A tyrosine in a loop of beta-crystallin A2, flanked by a glycine and an arginine, was the most distinctive residue of the target site. A 64-residue minibinder was modelled against this loop and the surface around it. Every structure and binding effect described here was inferred by computation, and none was observed in an experiment.

Target sequence: MSTDRERRSGPPRSAAKDLPMTSQHMESLGQFKIIVWEEENFQGKRSEFLMECPNVMERGFRKIRSIKVETGPWVGFEYPEYQGQQFILEKGDYPHWEAWSGNSGYRTDHLLSFRAIRCANHNDSKLTLYEGENFQGYKFELTDDYPSLQAMGWGSKEVASIRVHSGAWVAYQYPGYRGYQYILERDRQNGEFRKYSEYSTQAHTSQIQSIRRVQH

Starting binder sequence: GKRVRVKLLSVEIYKQYIANKKSTLYTFKIDVYDKDTGKTTKRDLLIMLDKDGKILFIILVKQQ

Predicted starting complex, target first:
């Protein structure tokens, strides 16, 4: 008798299903709420999320076309499992894809995963940009928003490594907070991003020409 | 001041959300002629406005 299904599935952890609304869940209820819709202008199928969503299709969505962020901030991703282009989602209404796309030049209506950004909105946001990988070469410390890194004397269109000392930041491909977006969080990788592939999930360029602090 | 002549070549307009606010970025592509040196340089003048027309920033950068 017996089947491999019973062995493979193992006894389900009733304790796991019964994991209470713990301090983590209660914190999410008090700090993070995002509402997503399948159609533009807050139409069609909708769902509220108080915690991360690694794949919206597991909740019956084919796509997300509008979003309201009640409390945040959040980061959305083009593909499931936090892959692809990154889109900052701060408190506010996003009635269509162009509202969160950053004018990246790669037009896609895919936003298939998202998660909260838990380290934003503290009074002491600090980040260091480096010319070389592994925190080498010329560096510049930031404690404020910069709509152009060139204007502050950063002579390259690229940043090779980044150390986030505090807060959460959005780096942008072009001046004026435009283009691909890279979300940089103190509580990811201990704030240490030694090369392009550590802060990009699928950007086509390592250009970073503007940067600002994430707002909650 | 500086003695320059500015010639507007084109403007690009981008609508986006920045820090929970609907904003419009104007990128003015300009030639800047320096009368003292006779040299022309290409610059982008970036102006971002909020939904009410308030200037959020103005910045001059090397043209992209």

That tyrosine, the target's Tyr177, met Gln16 and Ile18 from the binder's first strand and Phe57 from its fourth. Each mutant was made from the running best, initially the starting design, and compared with it.

L25S, in the binder's second strand, was predicted to be neutral. Leu25 had rested against the target's Gly176, whereas the smaller serine only grazed Arg178, and the binder's Gln16 picked up a contact with that arginine. The leucine's contact appeared dispensable, but with nothing gained overall, the starting design stayed.

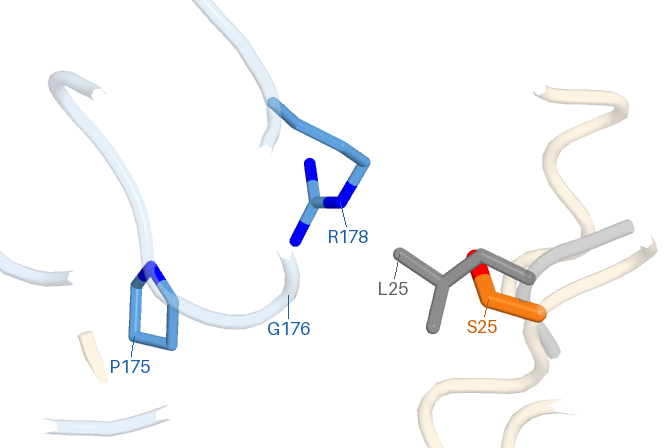
L25S beside target Pro175, Gly176 and Arg178, with the old side chain in gray, the new one in orange and the target's residues in blue. The close-ups each come from a single predicted structure, whose polar contacts are dashed; the text counts only contacts that most of the models share.

F57I was predicted to be harmless, though no help either. Phe57 had covered the target's Pro147, Gly176 and Tyr177, and isoleucine kept the proline and tyrosine contacts. The binder's Gln64 also lost its hydrogen bond to the target's Gln209. An aliphatic side chain seemed able to stand in for the ring, but it was not adopted.

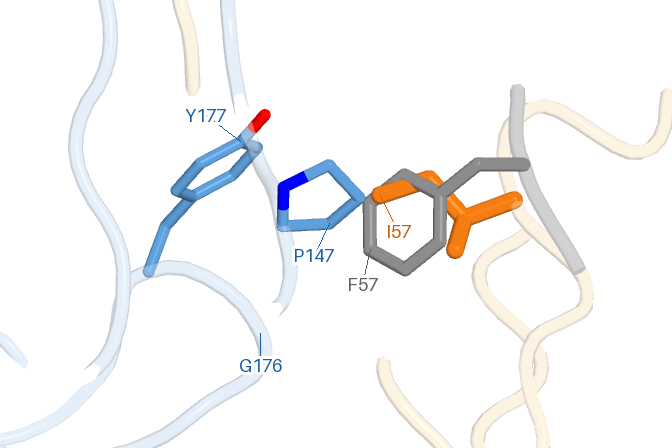
F57I with target Pro147, Gly176 and Tyr177.

Y14F, L46A, I59A and K62P together were predicted to impair binding severely. On the target, Tyr14 had touched Asn103 and Arg178, Leu46 had met Pro175, Ile59 had met Ser148 and Ala151, and the backbone of Lys62 had hydrogen-bonded to Gln150. The mutant could not be placed reliably and was dropped. The alanines may have removed too much nonpolar surface, although no substitution was isolated.

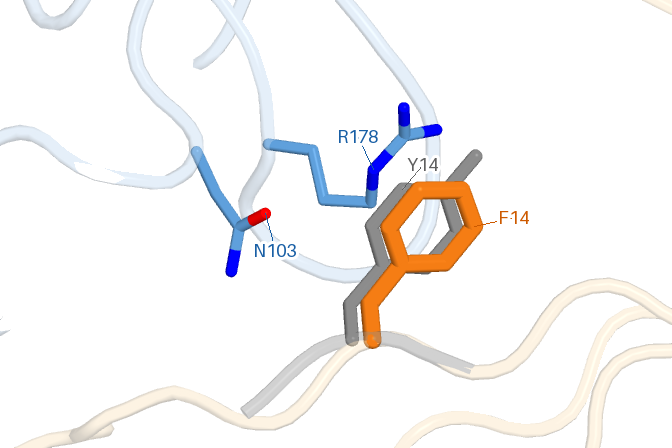
Y14F with target Asn103 and Arg178.

The mutant carrying K15L, Q16D, F57R and K62F was expected to be a much weaker binder. Gln16 had hydrogen-bonded to the target's Asn103 and to the backbone of Gly176 and Tyr177, while the two lysines had used their own backbones to bond to Asn103 and Gln150. No dependable arrangement emerged, and the set was discarded. A shorter aspartate might not span the glutamine's partners, and arginine put charge at a nonpolar contact, but the causes could not be separated.

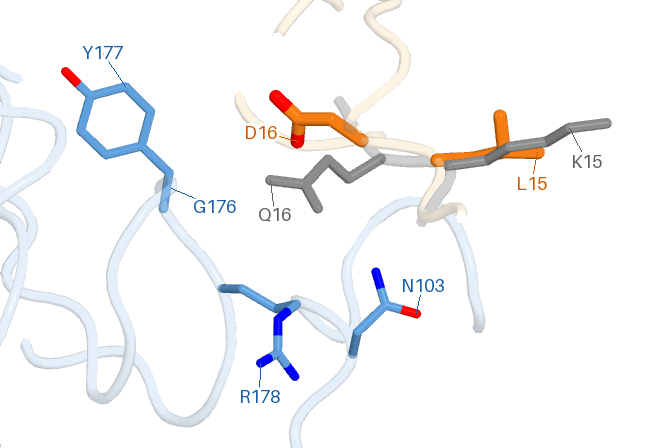
Q16D and K15L laid onto the earlier design's pose, near target Asn103, Gly176, Tyr177 and Arg178.

Combining Q16W, N20D, I59L and V61T was predicted to be strongly deleterious. Besides Gln16 and Ile59, this changed Asn20, which had bonded to the backbone of the target's Lys91, and Val61, which had only skimmed Ser148 and Gln150. The modelled complex became uncertain, so the starting design remained. Bulky tryptophan, unable to reproduce glutamine's hydrogen bonding, was a plausible but unproven cause.

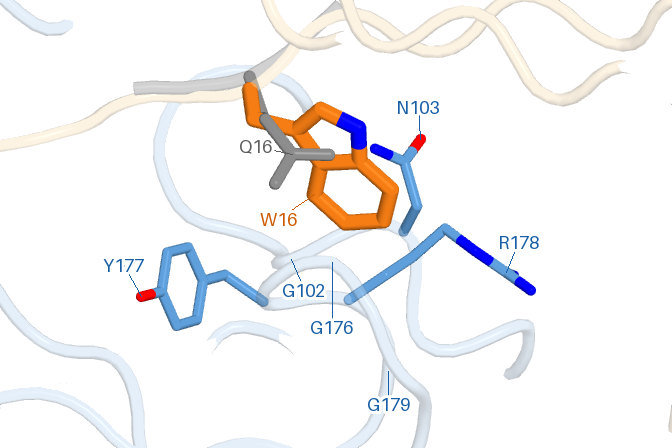
Q16W laid onto the earlier design's pose, among target residues including Asn103, Gly176 and Tyr177.

N20A, in the loop after the binder's first strand, was predicted to improve binding greatly. Asparagine had touched the target's Lys91 and bonded to its backbone, whereas alanine settled against Gly92 and Tyr94. The binder's Tyr17 also gained contact with the target's Pro95. A methyl group probably let the loop fit more closely against the glycine and the aromatic residue, outweighing the lost hydrogen bond. This mutant became the running best.

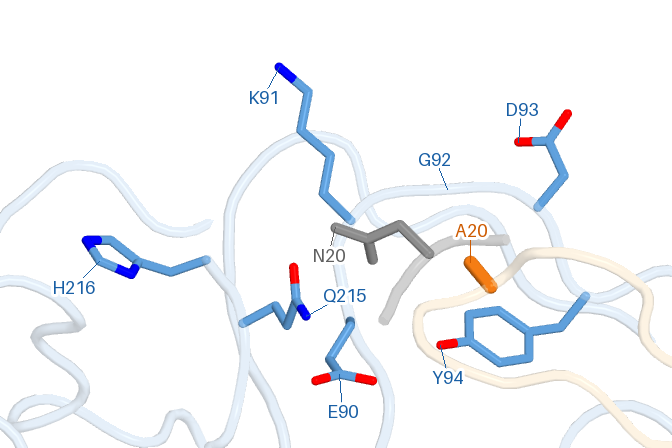
N20A with the target stretch from Glu90 to Tyr94.

V11I, in the first strand, was far inferior by the score. Val11 had made no lasting contact with the target, yet the mutant had no trustworthy placement and was set aside. The contacts did not explain this result.

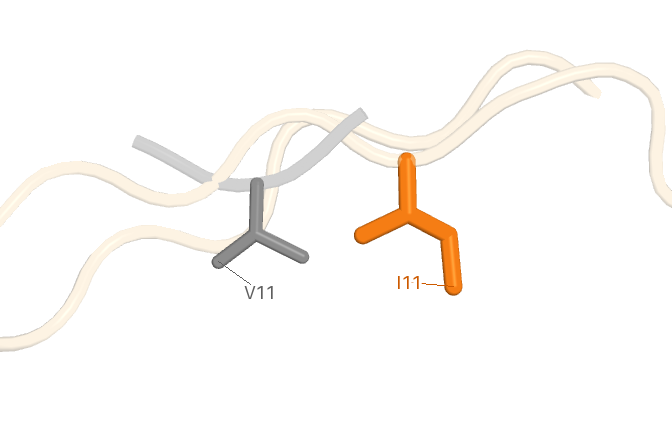
V11I laid onto the earlier design's pose, with no target residue near enough to be drawn.

I18F was predicted to be very harmful. Like isoleucine, phenylalanine lay against the target's Tyr177 and Arg212, but the binder's neighbouring Ala19 lost both its backbone hydrogen bond to Glu90 and its contact with Gln215. The larger ring may have pushed the adjoining loop out of position. Ile18 was retained.

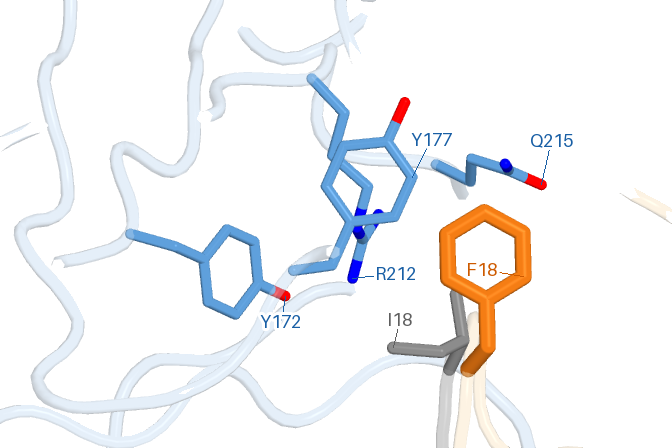
I18F with target Tyr172, Tyr177, Arg212 and Gln215.

A20N, T27V, K35L and D52N were together predicted to impair binding. The restored Asn20 left the target's Gly92 and Tyr94 for Glu90 and Lys91, bonding again to the lysine's backbone. The other positions had no persistent target contact before or after. The reversal at position 20 was the likeliest cause, given its earlier test alone, and none of these changes was kept.

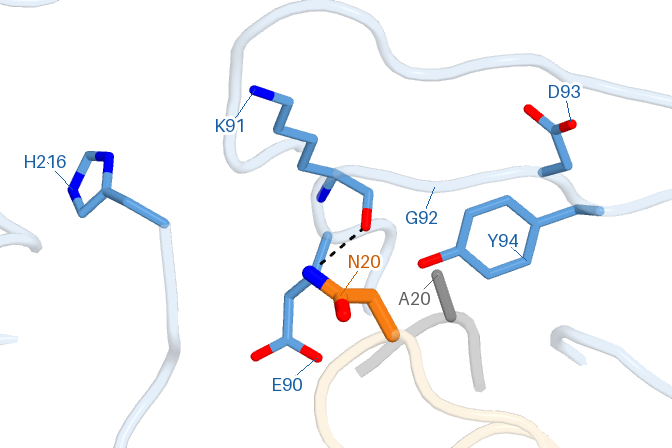
A20N with target Glu90, Lys91, Gly92 and Tyr94.

With F57E, the design was expected to be a far weaker binder. The ring had lain over the target's Pro147, Gly176 and Tyr177, and with glutamate no convincing complex was found. Since isoleucine had been tolerated, the trouble was probably the cost of burying a charge rather than the loss of aromaticity. Phe57 stayed.

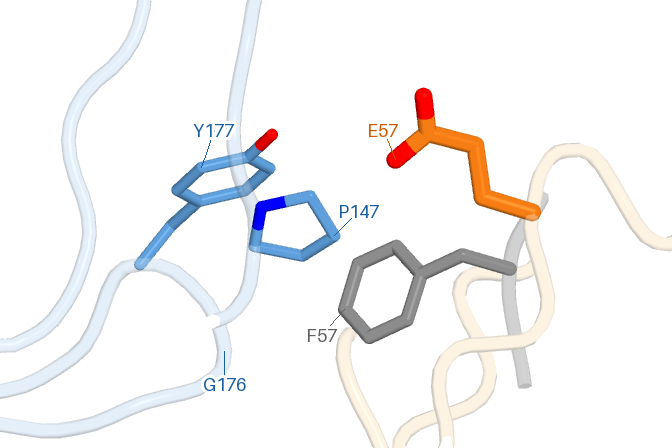
F57E laid onto the earlier design's pose, by target Pro147, Gly176 and Tyr177.

L25K was predicted to be highly deleterious. Leucine had touched the target's Gly176, while the lysine mutant could not be positioned with confidence and was rejected. Serine had been harmless here and had approached the target's Arg178, so a long, positive side chain may have been crowded or repelled by that arginine.

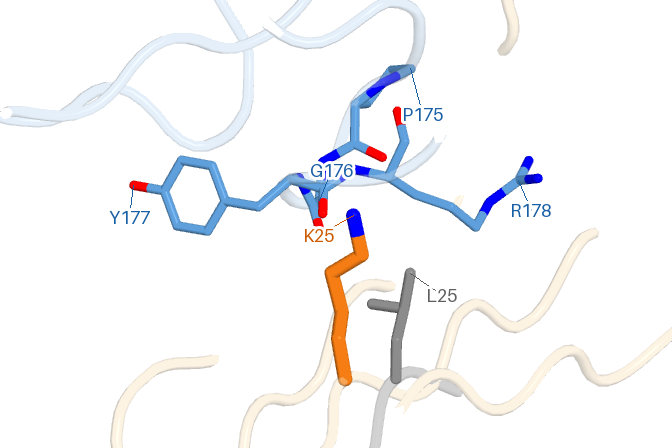
L25K laid onto the earlier design's pose, beside the target loop from Pro175 to Arg178.

Y14F, I18V, I59V and L60M were jointly predicted to be neutral. Phe14 kept the target's Arg178 but lost Asn103, Val18 still reached Tyr177 and Arg212, and Val59 still met Ser148. Met60, like the leucine before it, scarcely reached Ala151. These conservative changes preserved most of the packing, which may explain the tie, and the running best was unchanged.

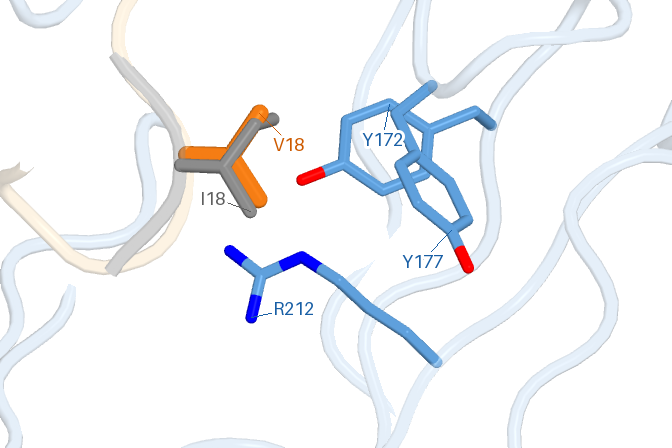
I18V with target Tyr172, Tyr177 and Arg212.

V61T alone, in the fourth strand, was predicted to be beneficial. Valine had only brushed the target's Ser148 and Gln150, but threonine sat against Ser148 and hydrogen-bonded to it. Elsewhere, the binder's Gln64 gained contact with Pro175, and Phe57 lost Gly176. Threonine offers a hydroxyl in nearly the shape of valine, which apparently suited the serine. It was carried forward, suggesting that its companions had caused the earlier setback in the Q16W combination.

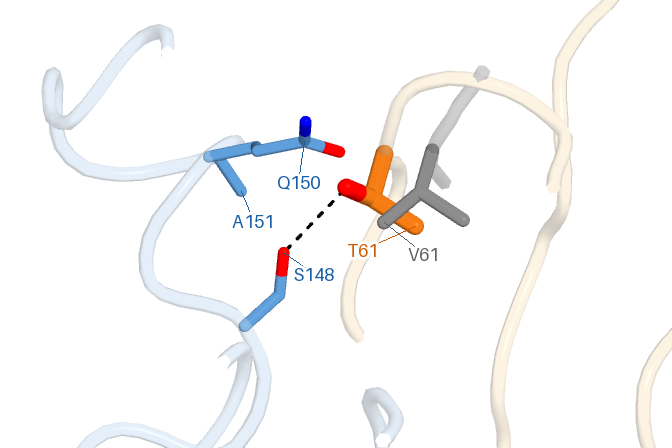
V61T with target Ser148, Gln150 and Ala151.

The mutant with K22P, S23T, I59V and K62P was superior by the score. Ile59 had met the target's Ser148 and Ala151, whereas Val59 met Pro147 and Ser148. Pro62 rested on Gln150, which the lysine had by then only skimmed. Binder positions 22 and 23 made no steady contact in either form. A closer fit of the fourth strand or stiffening by proline might have helped, but no single substitution could be credited. All four entered the running best.

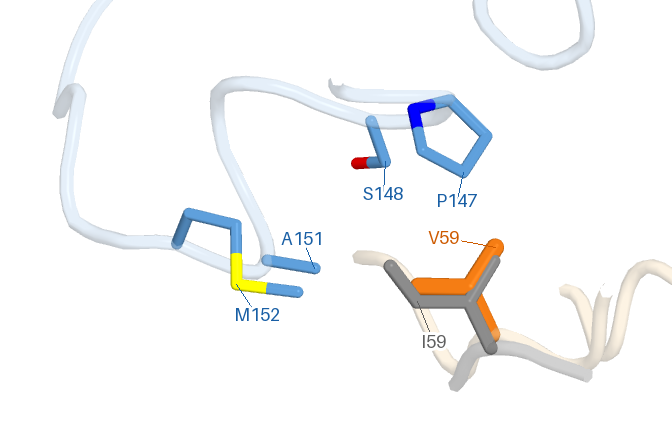
I59V with target Pro147, Ser148, Ala151 and Met152.

F57L left predicted binding essentially unchanged. Leucine contacted the target's Pro147 and Tyr177 just as phenylalanine had, supporting the inference that this position needed hydrophobic bulk more than a particular shape. The running best kept Phe57.

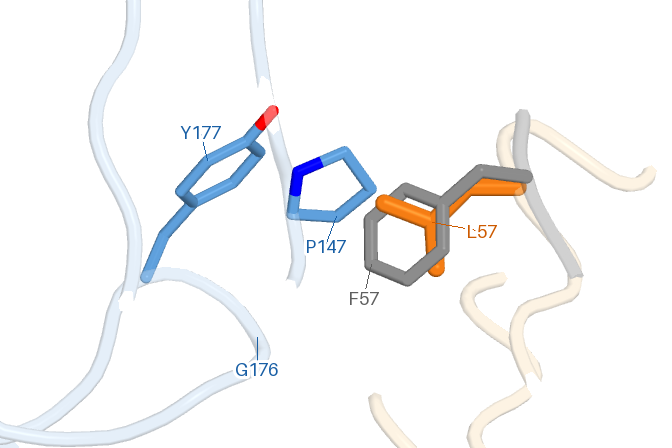
F57L with target Pro147, Gly176 and Tyr177.

I18L, A20N, T61V and P62K were predicted to be very harmful as a group. Leu18 retained the target's Tyr177 and Arg212, and Asn20 kept Gly92 and Tyr94 while bonding to the backbone of Asp93. Val61 met Ala151 but gave up the Ser148 hydrogen bond and a contact with Pro175, and Lys62 hardly reached Gln150. The binder's Tyr14, Lys15 and Gln16 all lost Asn103, while Tyr17 gained the target's His96 and Glu98. The first strand seemed to have shifted without adequate compensation, and the group was rejected with no single cause established.

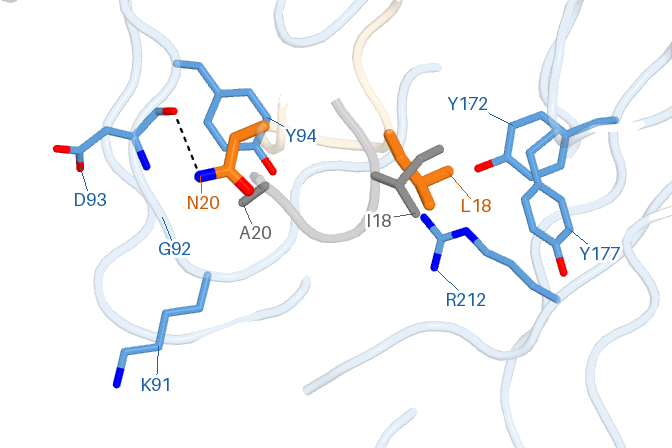
A20N and I18L with target residues including Gly92, Asp93, Tyr94, Tyr177 and Arg212.

Y14Q, A19G, A20S and L46I gave a mutant expected to be a much weaker binder. Gln14 only grazed the target's Asn103 and Arg178, and Gly19 lost the Glu90 hydrogen bond and the Gln215 contact. Ser20 added hydrogen bonds to Lys91 and Tyr94, and Ile46 kept Pro175. The binder's Tyr17 traded Pro95 for His96 and Glu98, and Leu25 left Gly176. Losing an aromatic ring and loosening the loop with glycine may have outweighed the new bonds, though neither was tested alone. The mutant was not kept.

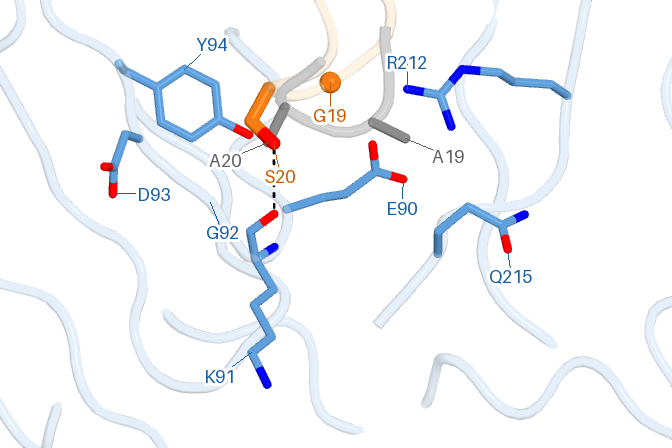
A20S and A19G with target residues including Glu90, Lys91, Tyr94 and Gln215.

The overall best design carried N20A, K22P, S23T, I59V, V61T and K62P. Its interface was modelled with confidence, and it was predicted to bind far better than the starting design.

Final binder sequence: GKRVRVKLLSVEIYKQYIAAKPTTLYTFKIDVYDKDTGKTTKRDLLIMLDKDGKILFIVLTPQQ

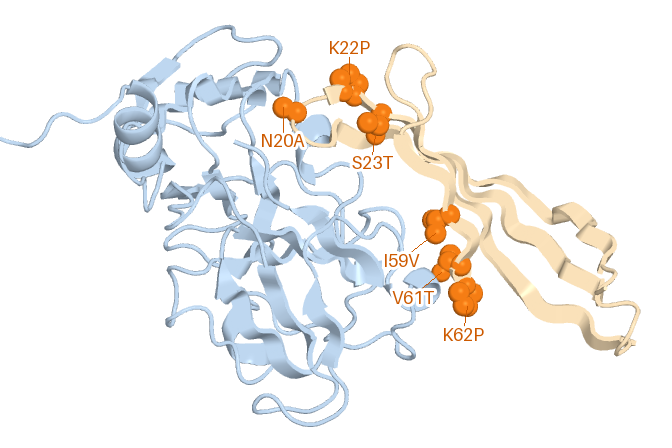
The whole final complex, with the target in pale blue, the binder in pale orange and the side chains that differ from the start as orange spheres.

The predictions favored a binder that held the target's Tyr177 with hydrophobic side chains at positions 18 and 57. Isoleucine suited position 18, with valine tolerated in one combination, while phenylalanine, isoleucine or leucine served at 57. The best design also kept Gln16 bridging the target's Asn103 and the backbone of Gly176 and Tyr177, an aromatic residue at 14 against Arg178, and backbone hydrogen bonds from Lys15 to Asn103 and from Ala19 to Glu90, although none of those positions was varied alone. The clearest preferences were for a small alanine at 20, against the target's Gly92 and Tyr94, and a threonine at 61, bonded to Ser148. Val59 and Pro62 were favored as part of a set with Pro22 and Thr23.

The predictions disfavored charge at binder position 57, lysine at 25, phenylalanine at 18, asparagine at 20 and, for no evident reason, isoleucine at 11. Combinations that replaced Gln16 or broke the hydrogen bonds to the target's Asn103 or Glu90 also fared poorly, even where new hydrogen bonds formed nearby.